# Mutating a minibinder against an Activator of Hsp90 ATPase homologue

The target is the Activator of Hsp90 ATPase homologue 1/2-like C-terminal domain-containing protein from Pseudomonadota.

Target sequence: MNRIFDAPRERVWQAWSEADRIARWWGPKGCTIALHRFEFRPGGFFHYAMEFAGMPSMWGRFNYREIVERERIVWLNSFSNERCGIARAPFSEVCPLEIENVVTFSNAGDKTSVALHATPFGASVEEQRFFDELRPSLEQGYGGTLDQLAAFLHSA

Starting binder: MSEIEQAERLAERAIGSGLSPEDRALFKRLVRDTYREAEGRFDPGFWLFIWQFAYFEFRRIRAS

Backbone model:
Amino acid sequence: MNRIFDAPRERVWQAWSEADRIARWWGPKGCTIALHRFEFRPGGFFHYAMEFAGMPSMWGRFNYREIVERERIVWLNSFSNERCGIARAPFSEVCPLEIENVVTFSNAGDKTSVALHATPFGASVEEQRFFDELRPSLEQGYGGTLDQLAAFLHSA
Amino acid sequence: MSEIEQAERLAERAIGSGLSPEDRALFKRLVRDTYREAEGRFDPGFWLFIWQFAYFEFRRIRAS
Repeated sequence: MNRIFDAPRERVWQAWSEADRIARWWGPKGCTIALHRFEFRPGGFFHYAMEFAGMPSMWGRFNYREIVERERIVWLNSFSNERCGIARAPFSEVCPLEIENVVTFSNAGDKTSVALHATPFGASVEEQRFFDELRPSLEQGYGGTLDQLAAFLHSA
Repeated sequence: MSEIEQAERLAERAIGSGLSPEDRALFKRLVRDTYREAEGRFDPGFWLFIWQFAYFEFRRIRAS
């Protein structure tokens, strides 16, 4: 999925690379992010609790794999326990354990083009098939998250 | 097929075959209720969270 953001690439990069910024916009619409760990480097973790009013917290993490300043970020996203340990979705054995995300940043005149791609990581055939059916829901969720990024960039 | 029906159908495949018919029906109902409760509060189209919340409630009911 691709989006154009009305901000310079440096500002868009900062929204992804700085703890205080990513915590303000990351996640599904309607959640608040409680930041527990933010290590923006290959092998580092972004560990967070997603807080929804009247619901139990959901824990997630990024395991950063590649960071090319202002150009690309690659991470493995999964559910997590409270100690940043990897966790499988508790309701299912066919949801992939980890999803690889690649985000790329490029200039679009004075604006920034952002491309985001998600694929299951190390998935079985059954997990890949389930992911393909889940993909429209994931794209809708990413769309909402990127709307929050746009709003954050506009107000910040 | 409506978005709720798609979410329910895929949730049944996600939960697997190990549940009794009664438990599967309960989980399916909880998915639908959670989806409708989410409207206006958070993105109901992000099914992983709908399913996770439904599963939390499912386990709570089954534990009581």

All structures and effects here are computed rather than measured, with each outcome resting on a score for the predicted interface.

## 1. L10K and R13Y

With L10K and R13Y in helix 1, the binder ranks worse than the starting design. Originally, Leu10 lies against target Phe130, Glu133 and Leu134, while Arg13 forms a salt bridge with Glu133 near the target's like-charged Arg129. The mutant cannot be placed reliably. Putting a charge on a hydrophobic contact or removing the salt bridge could each be responsible.

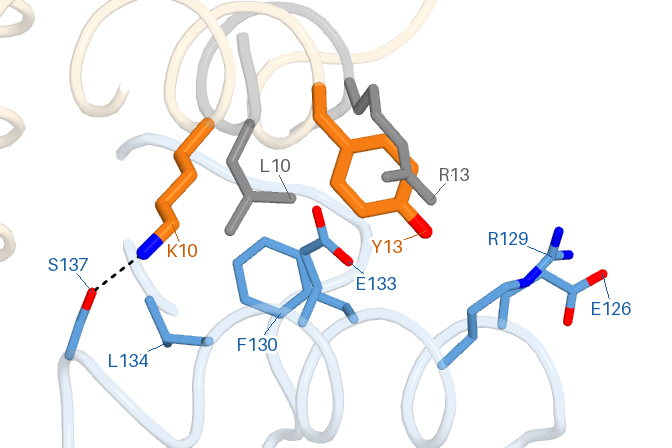
L10K and R13Y, with old side chains in gray and new ones in orange, beside target Arg129, Phe130, Glu133 and Leu134 in blue. Only one of the repeated predictions is pictured each time, with dashes for its possible hydrogen bonds; some don't hold up in repeat predictions, and the text doesn't count them.

## 2. A14L

A14L, also in helix 1, is expected to hurt. The binder's Ala14 fits against target Phe91 and Phe130, and its backbone hydrogen-bonds to Ser92. With leucine the binding geometry becomes uncertain, suggesting that so close an approach leaves little room for a larger side chain.

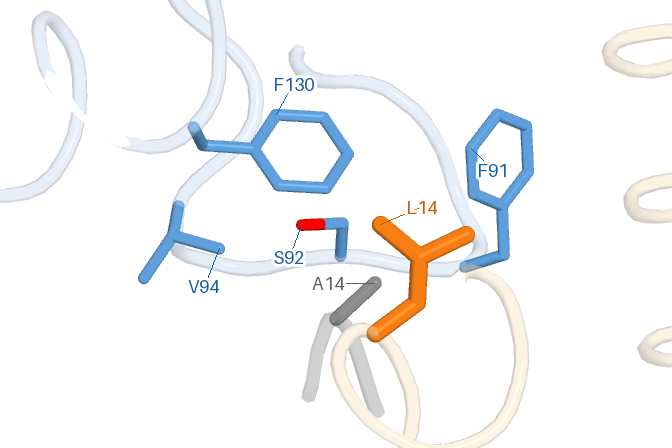
A14L among target Phe91, Ser92, Val94 and Phe130.

## 3. K28L

The helix 2 mutation K28L leaves the ranking about the same. Neither lysine nor leucine makes a consistent contact with the target, which probably explains why the charge matters so little. The starting design remains the running best.

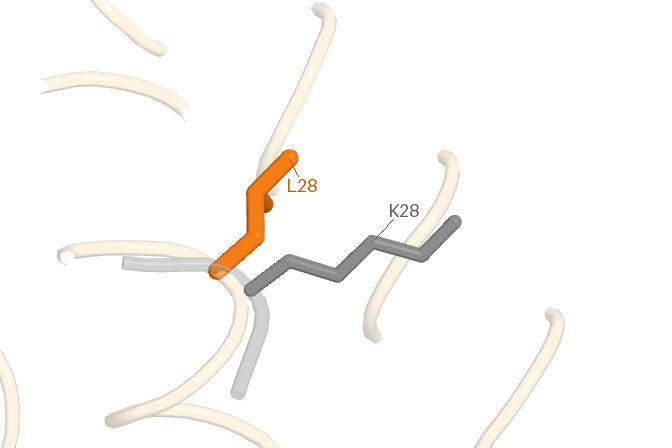
K28L, with no target residue near enough to be drawn.

## 4. I15L and R41W

Pairing I15L in helix 1 with R41W in the loop before helix 3 gives a mutant that is far inferior by the score. In the running best, Ile15 touches target Phe91, and Arg41 hydrogen-bonds to the backbone of target Ala53. No dependable arrangement emerges for the mutant, so the effect of altered branching cannot be separated from that of a bulky ring in the loop.

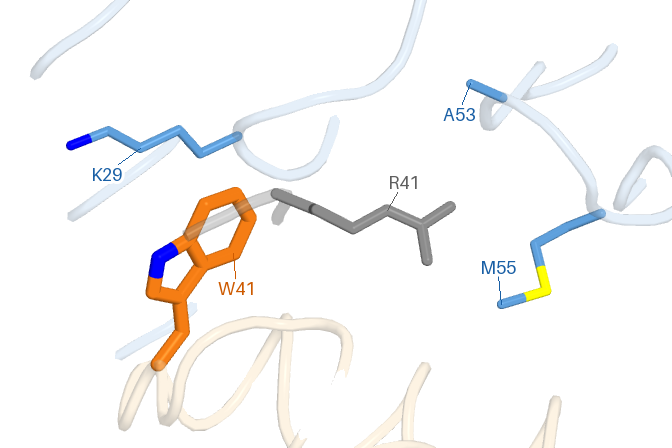
R41W, laid onto the earlier design's pose, near target Lys29, Ala53 and Met55.

## 5. L10F and R41V

The combination of L10F and R41V ranks worse. Phenylalanine may be too bulky for the place Leu10 occupies beside target Phe130, Glu133 and Leu134, and a valine side chain cannot reproduce the hydrogen bond to target Ala53. Both explanations are tentative, since the mutant's position on the target is unresolved.

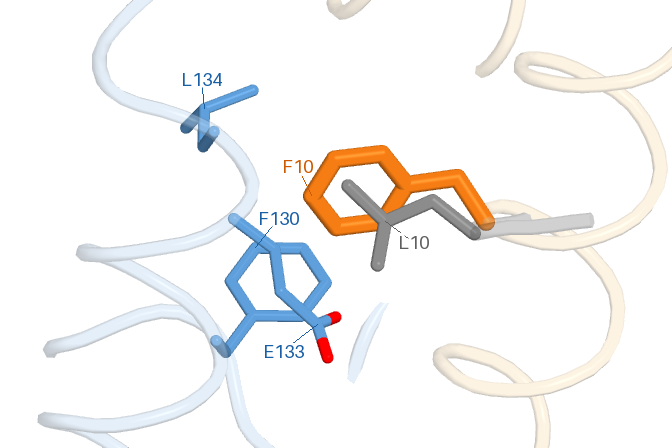
L10F beside target Phe130, Glu133 and Leu134.

## 6. F46L and Y55V

Together, F46L in the loop and Y55V in helix 3 are expected to hurt greatly. The binder's Phe46 covers target Leu138 and Gly141, and its Tyr55 rests on target Pro90 and Phe91. Without these rings, the prediction finds no convincing fit. Smaller aliphatic groups may fail to cover one or both surfaces.

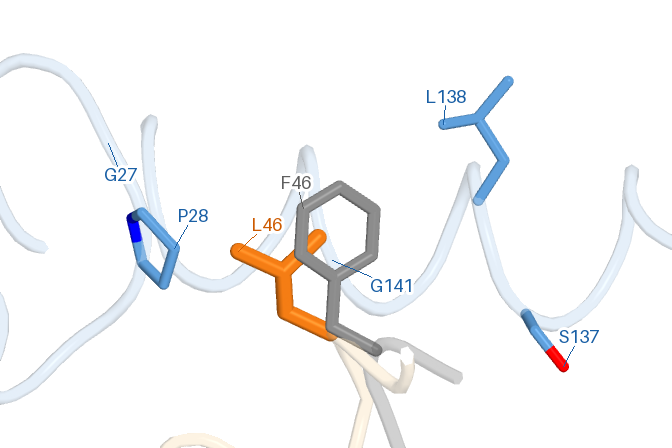
F46L near target Pro28, Leu138 and Gly141.

## 7. L48I and Y55I

The helix 3 mutant carrying L48I and Y55I ranks far worse. Before mutation, Leu48 contacts target Phe91 and Leu134, and Tyr55 meets target Pro90 and Phe91; afterward, no contacts can be assigned with confidence. Isoleucine is hydrophobic but branches next to the backbone, which may spoil the fit or strain the helix at either site.

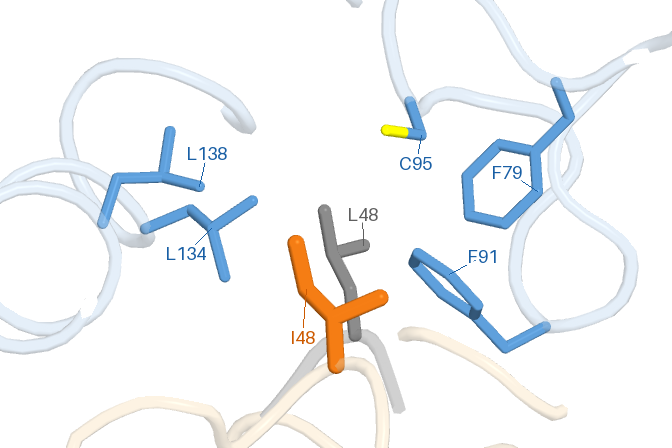
L48I among target Phe79, Phe91, Leu134 and Leu138.

## 8. F42M and Q52R

By the score, F42M in the loop with Q52R in helix 3 is far inferior to the starting design, still the running best. The original Phe42 meets target Phe52, and the binder's Gln52 lies against target Met58, Pro90 and Phe91. The mutant has no well-defined placement. A long, charged arginine plausibly suits that nonpolar patch poorly, although it is not tested alone.

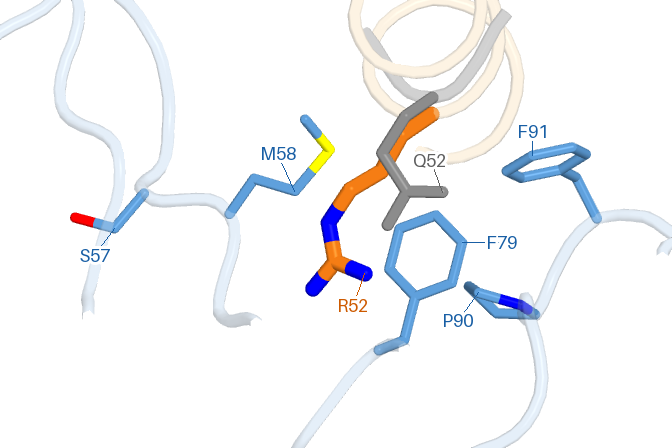
Q52R near target Met58, Phe79, Pro90 and Phe91.

## 9. Q52N

Q52N ranks better and becomes the running best. Asparagine keeps the amide, is one methylene shorter, and touches the same target residues: Met58, Pro90 and Phe91. Elsewhere, binder Arg13 no longer sits close to the like charge of target Arg129. The shorter side chain may let helix 3 settle more comfortably, though its unchanged partners offer no direct explanation.

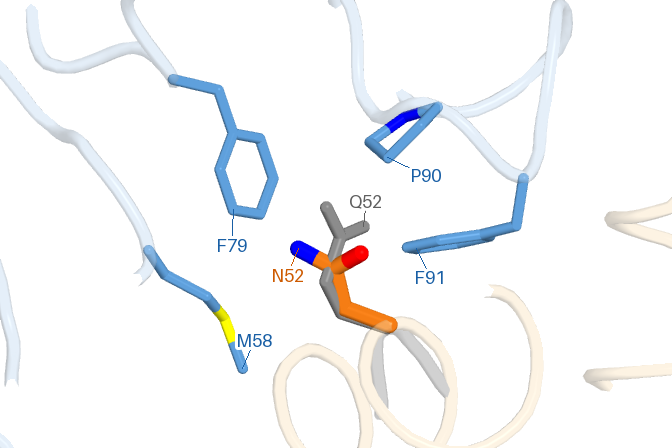
Q52N beside target Met58, Phe79, Pro90 and Phe91.

## 10. W47F and Y55F

Adding W47F and Y55F in helix 3 is expected to help, and both are carried forward. Phe47 preserves the tryptophan's packing and backbone hydrogen bond with target Ser137, while Phe55 stays on target Pro90 and Phe91. Binder Leu48 gains target Leu138, and binder Leu10 loses target Phe130. Each mutation keeps a ring while shedding a polar group, so plain aromatic surfaces appear sufficient at both sites.

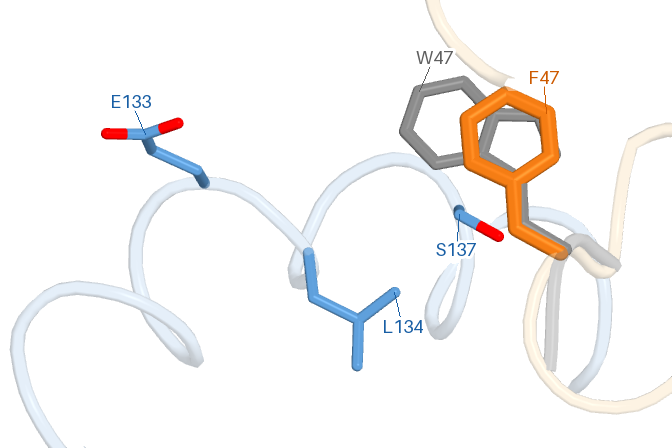
W47F alongside target Glu133, Leu134 and Ser137.

## 11. F56W

F56W in helix 3 scores about level with the running best and is not kept. Either ring rests on target Pro56, while binder Phe53 loses its contact with target Met58 in the mutant. The larger ring finds no new partner, which may be why it adds nothing.

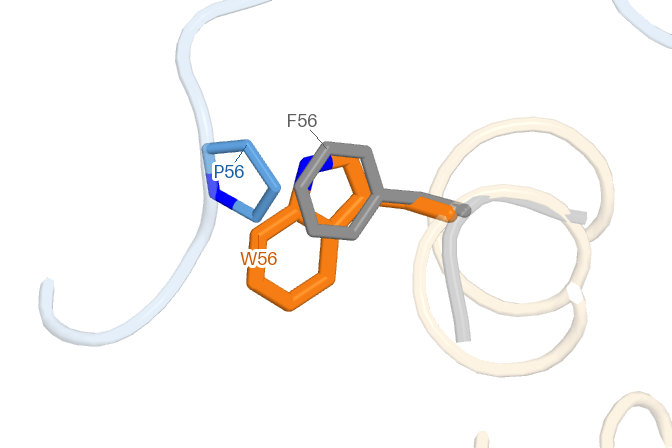
F56W next to target Pro56.

## 12. I15V and E37V

Little change is expected from I15V in helix 1 with E37V in helix 2, and neither is retained. Val15 only grazes target Phe91, where isoleucine packs, and Val37 gives up the glutamate's contact with target Met55. Binder Arg13 gains a salt bridge to target Glu126. The losses may be minor, or offset by that new pairing.

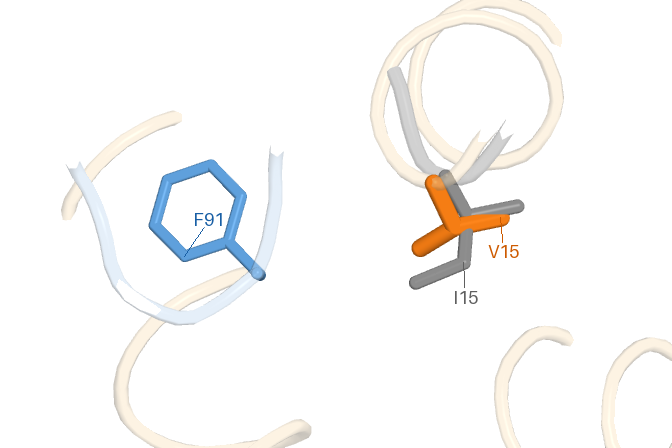
I15V beside target Phe91.

## 13. R41I and F42M

The loop mutant with R41I and F42M is superior by the score and becomes the running best. Ile41 lacks the arginine's hydrogen bond to target Ala53 and merely brushes target Lys29 and Gly30. Met42 touches target Phe52, whereas phenylalanine also reaches Met55. These sparser contacts do not explain the gain. Methionine is evidently acceptable here, which points toward Q52R as the problem in mutant 8.

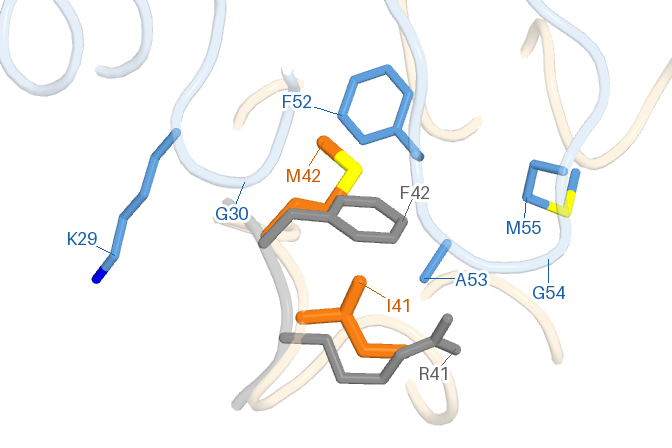
R41I and F42M near target Lys29, Gly30, Phe52, Ala53 and Met55.

## 14. R13K, F49P and F53A

Combining R13K in helix 1 with F49P and F53A in helix 3 ranks better, and all three join the running best. Lys13 keeps the salt bridge to target Glu133 and the contact with Phe130, without arginine's closeness to target Arg129. Pro49 retains target Phe52 and Met58 but gives up Pro28 and Met50. Ala53 keeps target Met55 and trades Phe52 and Met58 for Pro56.

Elsewhere, binder Met42 gains target Met55, while binder Ala14 and Asn52 lose target Phe91 and Pro90, respectively. Removing two large rings may let helix 3 sit closer, and proline is often tolerated in a helix's first turn. Reduced charge repulsion could also contribute; no single mutation can be credited.

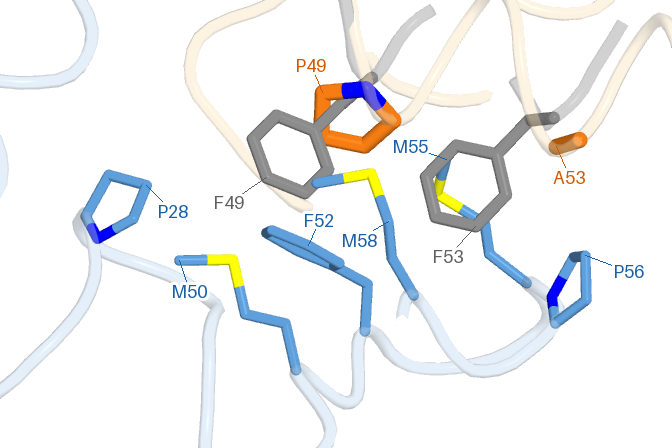
F49P and F53A facing target Pro28, Met50, Phe52, Met55, Pro56 and Met58.

## 15. L10I and L48F

L10I with L48F is expected to hurt substantially. Ile10 adds target Phe130 to the existing contact with Glu133. Phe48 keeps the leucine's target partners, Met58, Phe79, Phe91 and Leu138, and also reaches Cys95 and Leu134. Binder Ala14 even gains a backbone hydrogen bond with target Glu93. The added contacts do not account for the decline, though a rigid ring may crowd a pocket that leucine already fills.

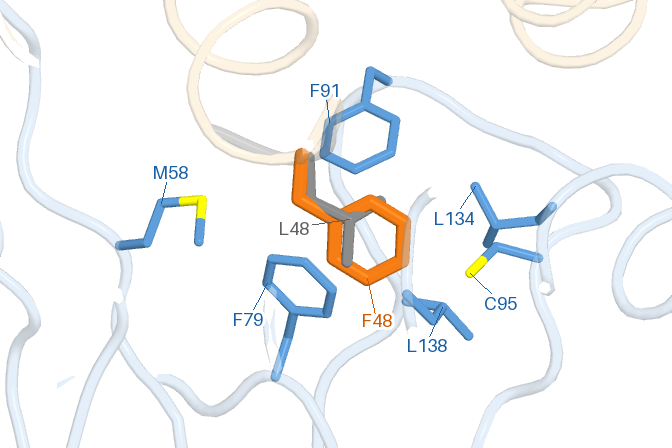
L48F among target Met58, Phe79, Phe91, Cys95, Leu134 and Leu138.

## 16. I41L

The ranking hardly moves with I41L, so isoleucine stays. Both isomers only skim target Lys29, Gly30 and Ala53, suggesting that branching matters little at this peripheral loop position. A new contact between binder Phe56 and target Pro90 brings no evident benefit.

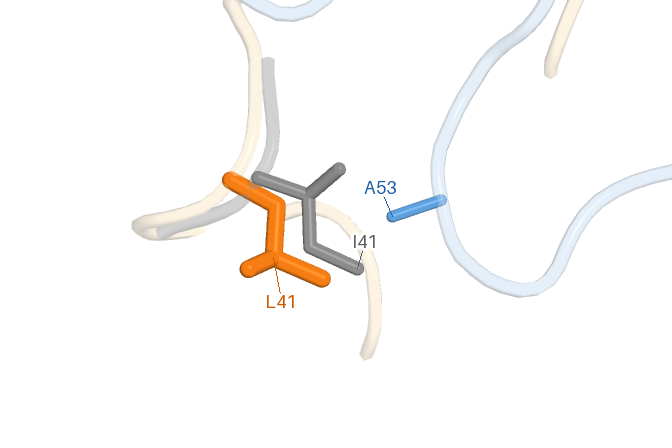
I41L near target Ala53.

## 17. F56H

The F56H mutant ranks far worse. Histidine still meets target Pro56, but binder Ile15 loses target Phe91 and binder Leu48 loses target Leu138. Since tryptophan is tolerated in mutant 11, the smaller, more polar ring may be a poorer partner for proline, with effects that spread across the interface.

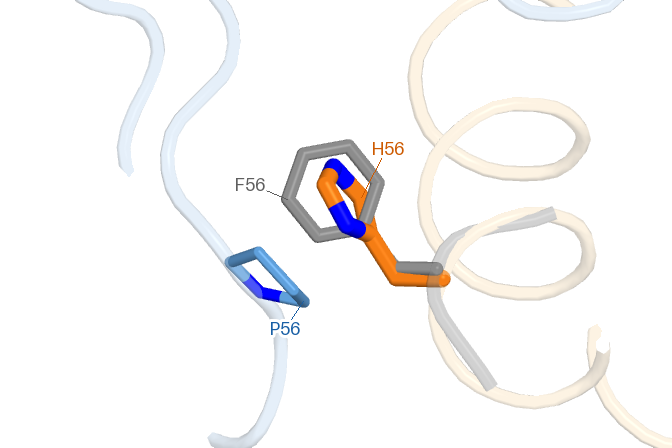
F56H beside target Pro56.

## The final design and what the target favors

The best design overall is mutant 14, which carries R13K, R41I, F42M, W47F, F49P, Q52N, F53A and Y55F. It ranks far better than the start, and its interface is predicted with confidence.

Final binder: MSEIEQAERLAEKAIGSGLSPEDRALFKRLVRDTYREAEGIMDPGFFLPIWNAAFFEFRRIRAS

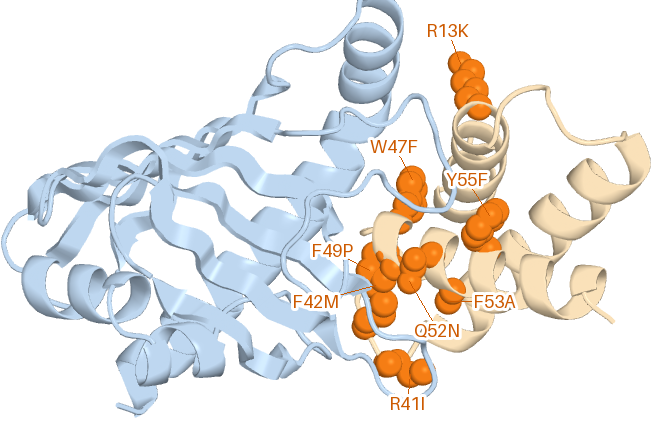
The final complex, with the target in pale blue, the binder in pale orange and side chains that differ from the start as orange spheres.

The predictions favor a largely hydrophobic helix 3 with closely matched side-chain sizes. Binder Leu48, Trp51 and Phe55 gather around target Phe91, with Ile15 joining from helix 1. The short amide of binder Asn52 fits beside them and, in the final model, hydrogen-bonds to the backbone of target Ser57. Small residues at binder positions 49 and 53 are favored in combination with Lys13, while position 56 does best with phenylalanine or tryptophan against target Pro56.

Around this core, the favored binder keeps Leu10, a small Ala14 and a positive charge at position 13 facing target Glu133. In its loop, Met42 and Phe46 supply nonpolar packing and Asp43 hydrogen-bonds to target Gln140. The backbones of binder Gly45 and Phe47 both bond to target Ser137. Binder position 28 appears permissive, and position 41 accepts isoleucine or leucine.

The predictions argue against leucine at binder position 14 and histidine at 56. Less certainly, because the evidence comes from paired mutations, they also disfavor arginine at 52, replacing Leu10 or Leu48, and removing the rings at 46 and 55. On this target, they appear to reward matching shape more than added bulk.